The target was the IIA component of a mannose/fructose/sorbose-specific phosphotransferase system (PTS) from Lactobacillaceae, or possibly one domain of it.

Target sequence: MRLILVSHGLFAKELLESAELIVGKIPGACAYGLTPEMGPADLQKKLEVELKKSSPEQEVLLALDLLGGTPSNVAVQLLSQFPQIEIVTGINLPMVIEFSNQQLLGDKLDLNQLLSMGVQGITNVKEKVAADDDEDET

Starting design, an 86-residue minibinder: SLKKKIAKLKAALANSQTKPARLAALVKVQKKNLEEKYSDPKSAAKLKDLKDAVDYQYELSKKVTAQHIKELKKQIKKAEKKLAAQ

Co-folded model of the target and the binder:
């Protein structure tokens, strides 16, 4: 399985670097940012070149910052050429770490578990601390 | 086909049931790699921080996996009931 991160600006690159600080190098992972001088066609061409490097049998996850906007519209257009790619949005650090774990374990790509890690990795810390104190008092 | 759907769900369930133990082994390797990279005593706080991040993600993965197992069991039961009604 292979991870391709796409974002507005530098977010995708920095997210990948942050994940790799924790779990080490993620084989085959790459990141693309939409810069102010790039149009949709420029991004699409870069991603087409990148996707052609993968074999047809390799699972590919295209992970985006947001649903909607230029990266999302380009990703949807790429489905006509690469109908087997998987696409997710709202990418965060728990999701990238979960991808790395699935890859290293030799698992098939499990999108539902990856999305669940992303959502459940978002926590109201004050509520979390309060819940732990209540358990200790009983 | 419904039989193919059930077979895929059962394979995912079996994989999820072994995932916590397999991931625990990976976490040990990840921590060892961090210990080797940040072996300088001046890096002790950074090493602790990164090992704590690995441990937190593992604990979260155990919780998420348990919930995923429950959902897979529900989907299998529903699909088997539907197959039996054909």
């Amino acid at each position: 399985m292979r991870l391709i991160l796409v974002s507005h600006g530098l977010f995708a690159k920095e997210l990948l670097e942050s994940a790799e600080l924790i779990v080490g190098k993620i084989p085959g992972a790459c990141a693309y940012g939409l810069t102010p001088e790039m149009g949709p066609a420029d991004l699409q061409k870069k991603l087409e070149v990148e996707l052609k490097k993968s074999s047809p049998e390799q699972e590919v996850l295209l992970a985006l910052d947001l649903l909607g906007g230029t990266p999302s519209n380009v990703a949807v257009q790429l489905l006509s050429q690469f109908p087997q790619i998987e696409i997710v949005t709202g990418i965060n650090l728990p999701m990238v770490i979960e991808f790395s774990n699935q890859q290293l374990l030799g698992d098939k790509l499990d999108l539902n578990q990856l999305l669940s890690m992303g959502v459940q990795g978002i926590t109201n810390v004050k509520e979390k601390v309060a819940a732990d104190d209540d358990e200790d008092e009983t | 086909s419904l039989k193919k759907k059930i077979a895929k769900l059962k394979a995912a369930l079996a994989n999820s049931q072994t995932k916590p133990a397999r991931l625990a082994a990976l976490v040990k390797v990840q921590k060892k790699n961090l210990e080797e990279k940040y072996s300088d005593p001046k890096s002790a706080a950074k090493l602790k921080d990164l090992k704590d991040a690995v441990d937190y993600q593992y604990e979260l993965s155990k919780k998420v996996t348990a919930q995923h197992i429950k959902e897979l069991k529900k989907q299998i039961k529903k699909a088997e009931k539907k197959l039996a009604a054909q």

The site on the target was mostly helical. It combined nonpolar residues such as L21, I22, P94, I97, L104, L105 and M117 with polar ones such as N101, Q113 and Q120. Negative charge came from E98 in a helix and from the loop residues D107 and D110. The binder met this surface with its first and second helices.

All structures and binding effects here were computed, and only experiments could confirm them. Each variant was compared with its parent, the best design up to that point, and a mutation was carried forward only where stated.

## Variant 1: L60Y

Binder L60, on helix 2, rested against target M117 and Q120. Tyrosine here was predicted to impair binding. It kept both neighbors, reached target G121 and hydrogen-bonded to the Q120 backbone, but binder K63 now lay near target K128. That repulsion or the ring's bulk may have offset the gains.

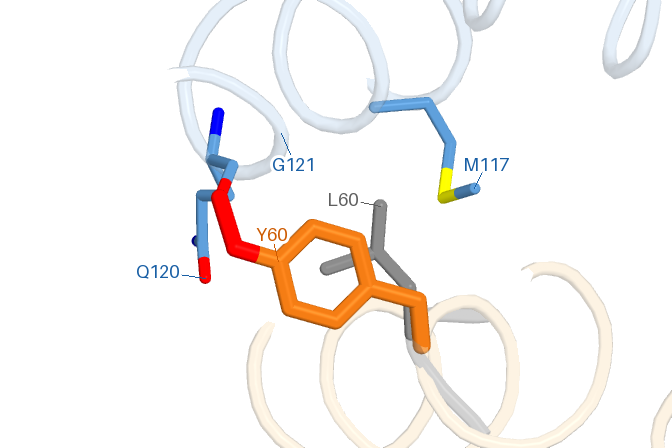
L60Y, with the old side chain in gray, the new one in orange, and target M117, Q120 and G121 in blue. Only one of the repeated predictions is pictured each time, with dashes for its possible hydrogen bonds; the discussion ignores those that don't recur across predictions.

## Variant 2: V64Y

V64Y enlarged a helix 2 residue nestled among target S116, M117 and Q120. Predicted affinity was far lower. The model could not place the variant reliably, perhaps because the ring needed more room than valine had occupied.

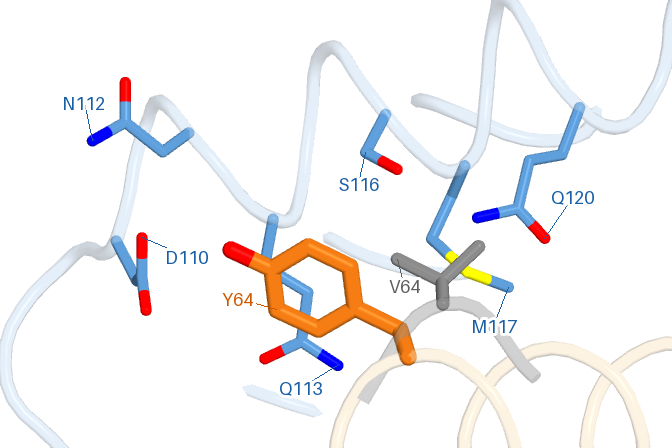
V64Y with target Q113, S116, M117 and Q120.

## Variant 3: L26F

On helix 1, binder L26 touched target N101, L104 and L105. With phenylalanine, predicted binding was essentially unchanged. The ring retained L104 and L105 but lost N101, while contacts elsewhere rearranged, suggesting a roughly even trade.

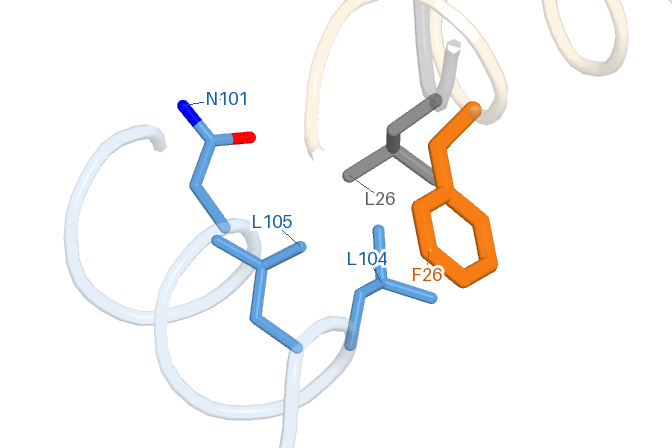
L26F beside target N101, L104 and L105.

## Variant 4: L34F

L34F altered a helix 1 leucine that only grazed target L21 and I22. The variant came out behind in the prediction. F34 settled against I22, but binder A53 lost that contact and binder Q30 lost its hydrogen bond to target N101. The ring may have displaced more useful interactions.

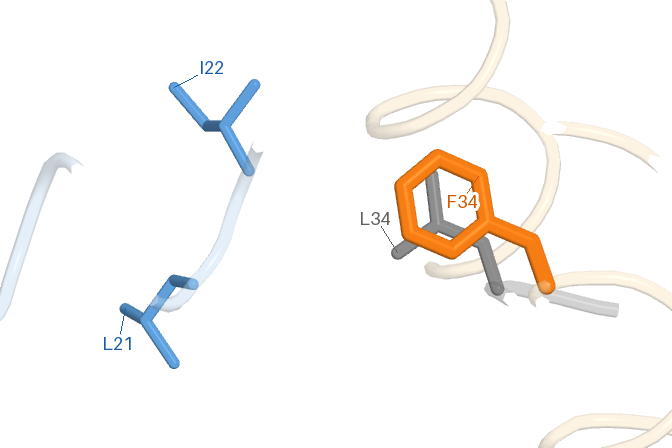
L34F with target L21 and I22.

## Variant 5: Q67Y

Tyrosine replaced binder Q67, which hydrogen-bonded from helix 2 to target Q120. Predicted affinity stayed about the same. Y67 found no lasting partner, so the original bond was probably dispensable, although new hydrogen bonds from binder H68 to target Q113 and S116 may have compensated.

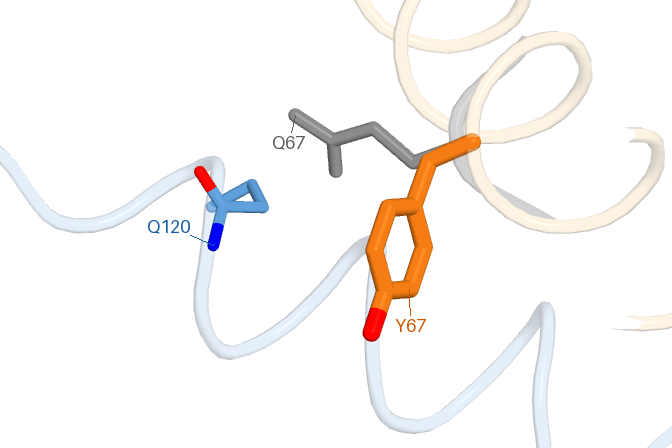
Q67Y and target Q120.

## Variant 6: T65N

Binder T65, also on helix 2, hydrogen-bonded to target Q113. The asparagine variant came out about level in the prediction. It bonded to the same residue, suggesting that an amide could stand in for the hydroxyl.

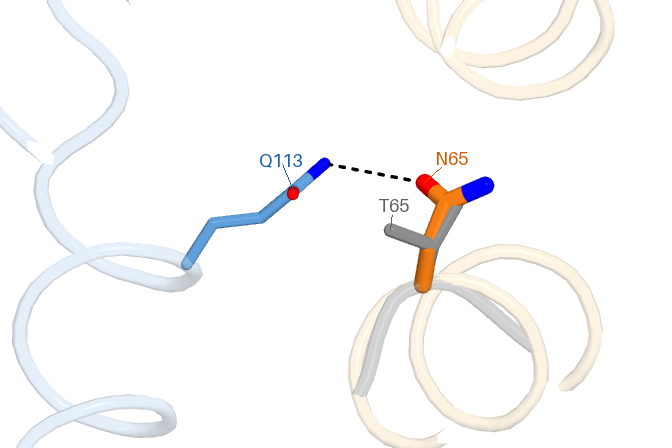
T65N and target Q113.

## Variant 7: R22H

R22H replaced the helix 1 arginine that formed a salt bridge with target D107. This was predicted to impair binding severely, and no reliable bound arrangement emerged. Histidine is shorter and mostly uncharged at neutral pH, so it probably could not sustain the bridge.

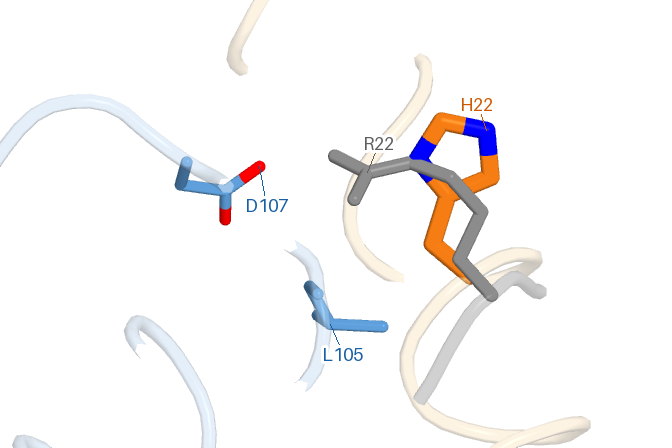
R22H with target L105 and D107.

## Variant 8: R22V

The same binder arginine, the partner of target D107, next became valine. The variant fell far behind in the prediction, and its placement was uncertain. A small nonpolar side chain offers neither charge nor reach, which plausibly explained the loss.

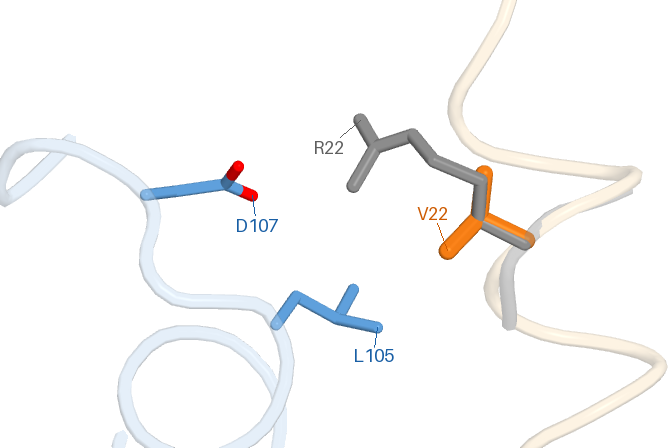
R22V with target L105 and D107.

## Variant 9: L26W

Tryptophan took the place of binder L26, which lay against target N101, L104 and L105. Predicted affinity was much lower, and the modelled complex was too uncertain to interpret. Since phenylalanine had been tolerated, the larger double ring may have exceeded the available space.

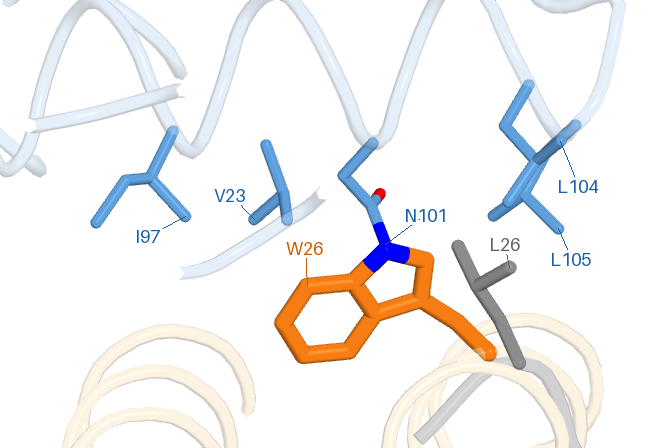
L26W with target V23, I97, N101, L104 and L105.

## Variant 10: V64H

V64H put histidine where the binder's valine met target S116, M117 and Q120. The prediction left it far behind the parent. As with tyrosine, there was no trustworthy bound structure, consistent with a spot unsuited to bulky or polar side chains.

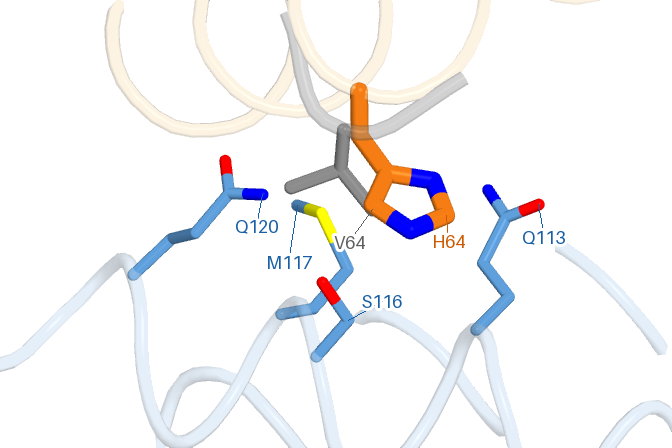
V64H with target Q113, S116, M117 and Q120.

## Variant 11: L23F

Binder L23, on helix 1, leaned against target N101. With phenylalanine there, predicted affinity was lower. The ring added contact with target L105, but binder K19 switched its salt bridge from target E98 to D110 and lost its hydrogen bond to Q113. Disturbing that lysine may have cost more than the ring supplied.

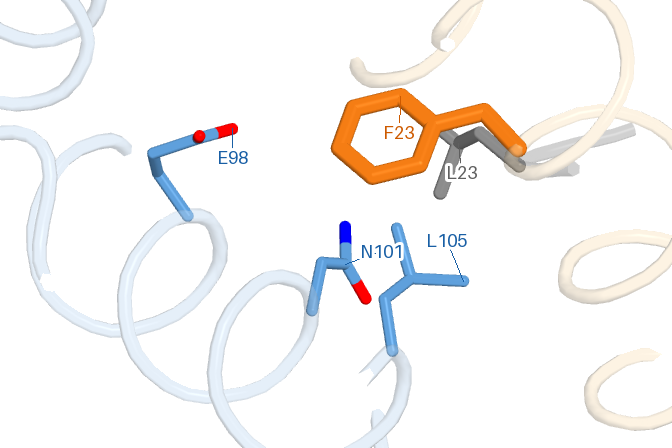
L23F beside target E98, N101 and L105.

## Variant 12: R22K

R22K exchanged the binder arginine paired with target D107 for another positive residue. The mutation was predicted to impair binding. Lysine kept the salt bridge and touched target L105, but hydrogen bonds from binder K19 to target Q113 and binder H68 to target D110 disappeared. The penalty was milder than with histidine or valine, suggesting that charge mattered along with arginine's reach or shape.

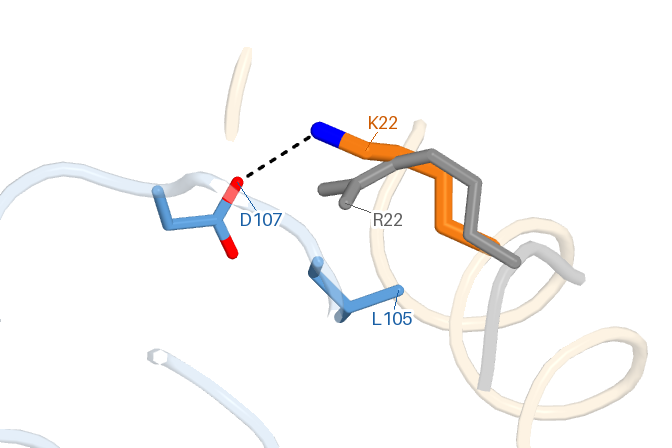
R22K with target L105 and D107.

## Variant 13: H68R

On helix 2, binder H68 hydrogen-bonded to target D110 and touched Q113. Arginine was predicted to improve binding, and this variant became the parent. R68 formed a salt bridge with D110 and lay against target N112. The charge pairing probably outweighed the loss of binder K19's hydrogen bond to Q113 and the approach of binder K63 to target K128.

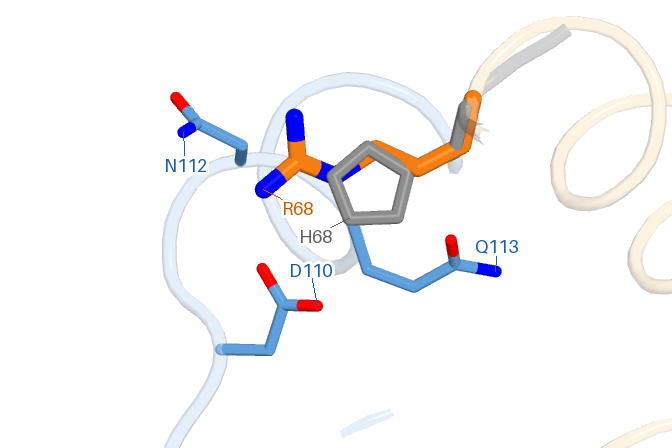
H68R with target D110, N112 and Q113.

## Variant 14: K19Y

In the H68R parent, K19 on helix 1 formed a salt bridge with target E98 and touched Q113. Tyrosine made little difference to predicted affinity. It hydrogen-bonded to E98 and rested against both E98 and target L105, apparently making up for the missing charge.

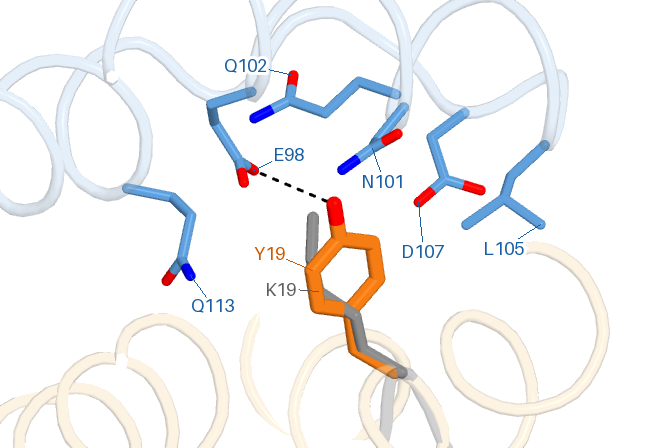
K19Y with target E98, L105 and Q113 among its surroundings.

## Variant 15: V64N

V64N introduced a small amide where the binder's valine contacted target S116, M117 and Q120. Predicted affinity was far lower. N64 hydrogen-bonded to target Q113, S116 and Q120 and still touched M117, while binder Q30, Q57 and R68 each lost contacts. The new bonds may not have repaid the cost of stripping water from an amide. Together with the ring substitutions, this pointed to a need for a compact, nonpolar residue.

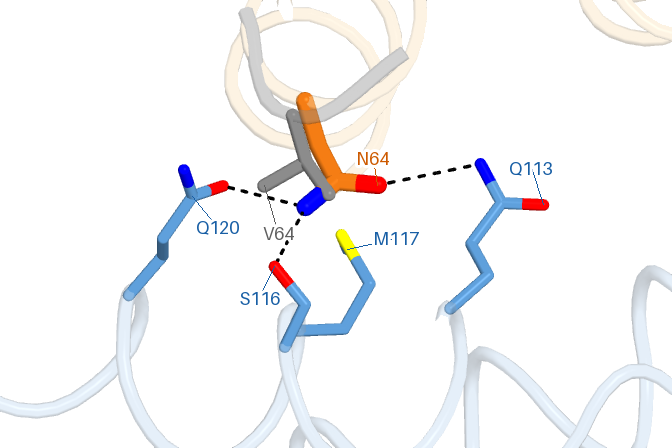
V64N with target Q113, S116, M117 and Q120.

## Variant 16: K19H

Histidine replaced binder K19, which paired with target E98 and lay against Q113. This variant came out far behind in the prediction. H19 only brushed target E98, L105, D107 and Q113, so it seemingly supplied neither lysine's salt bridge nor tyrosine's compensating contacts.

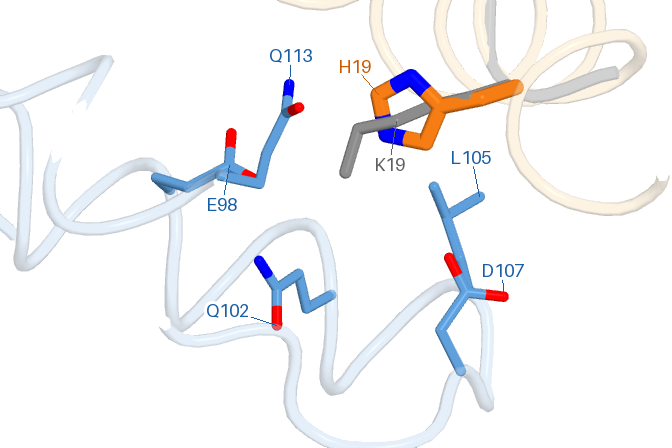
K19H with target E98, Q102, L105, D107 and Q113.

## Variant 17: Q30R

Binder Q30, on helix 1, hydrogen-bonded to target N101. The arginine variant came out ahead in the prediction, and Q30R joined H68R in the parent. R30 hydrogen-bonded to target S100 and N101 and lay against V23. Its longer reach probably helped, even though binder L26 lost contact with N101 and binder Q57 parted from target P94.

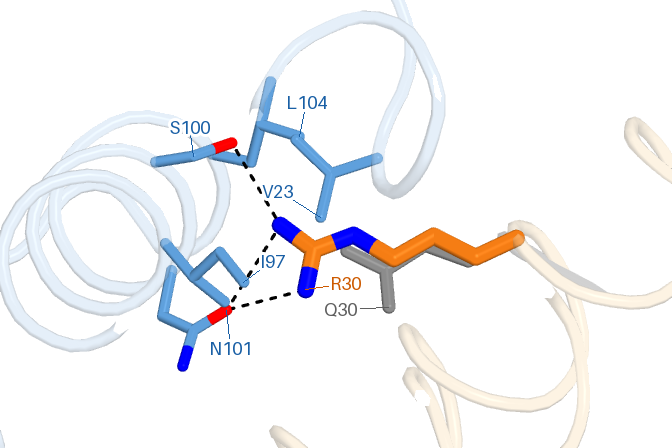
Q30R with target V23, I97, S100, N101 and L104.

## Variant 18: Q57M

In this parent, Q57 on helix 2 touched only target I97. With methionine, predicted affinity was higher, and the mutation was kept. M57 contacted both I97 and target P94. A flexible nonpolar chain likely suited these residues better than an amide that no longer hydrogen-bonded to the target.

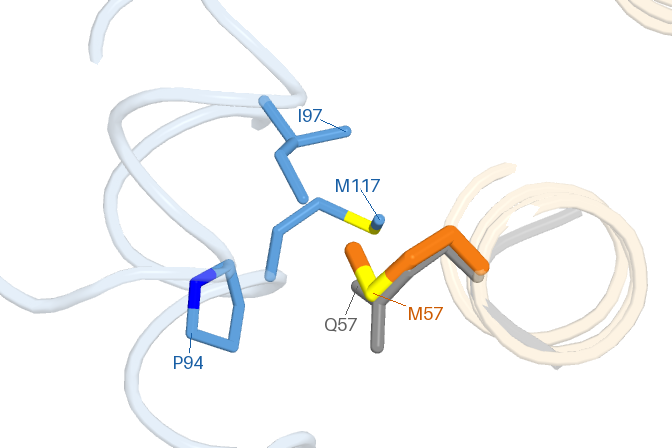
Q57M with target P94, I97 and M117.

## The resulting design

The best design overall was Q30R/Q57M/H68R. It came out far ahead of the starting design in the prediction, with a confidently modelled interface.

Final sequence: SLKKKIAKLKAALANSQTKPARLAALVKVRKKNLEEKYSDPKSAAKLKDLKDAVDYMYELSKKVTAQRIKELKKQIKKAEKKLAAQ

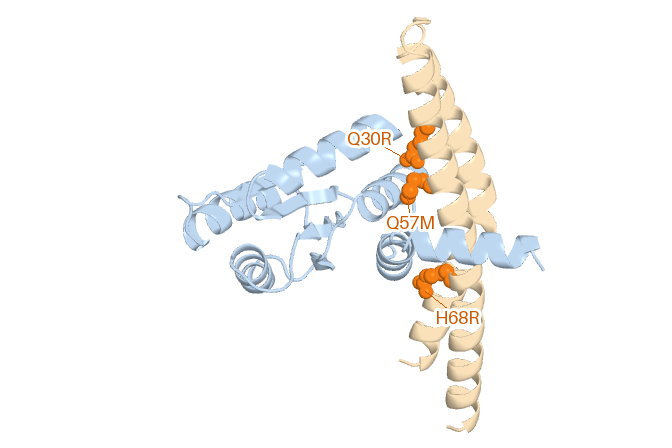
The whole final complex, with the target in pale blue, the binder in pale orange and the side chains changed by Q30R/Q57M/H68R as orange spheres.

## What this target wants from a binder

The predictions favored long, positive side chains facing the target's acids: binder R22 at D107, R68 at D110 and K19 at E98, although tyrosine served about equally at 19. They also favored arginine at binder position 30, reaching target V23, S100 and N101.

Elsewhere they favored nonpolar residues of fitting size: binder M57 against target P94 and I97, L60 and especially V64 against target M117, and L23 and L26 against the target's N101, L104 and L105 patch. Binder positions 26, 65 and 67 tolerated phenylalanine, asparagine and tyrosine, respectively, without clear gain.

The changes to avoid, by these predictions, were replacing binder R22, putting rings or polar groups at 64, using histidine at 19 or tryptophan at 26, and swapping the leucines at 23, 34 or 60 for aromatic residues. Extra contacts alone did not ensure higher predicted affinity; they appeared to help when the side chain's size, charge and polarity also matched its surroundings.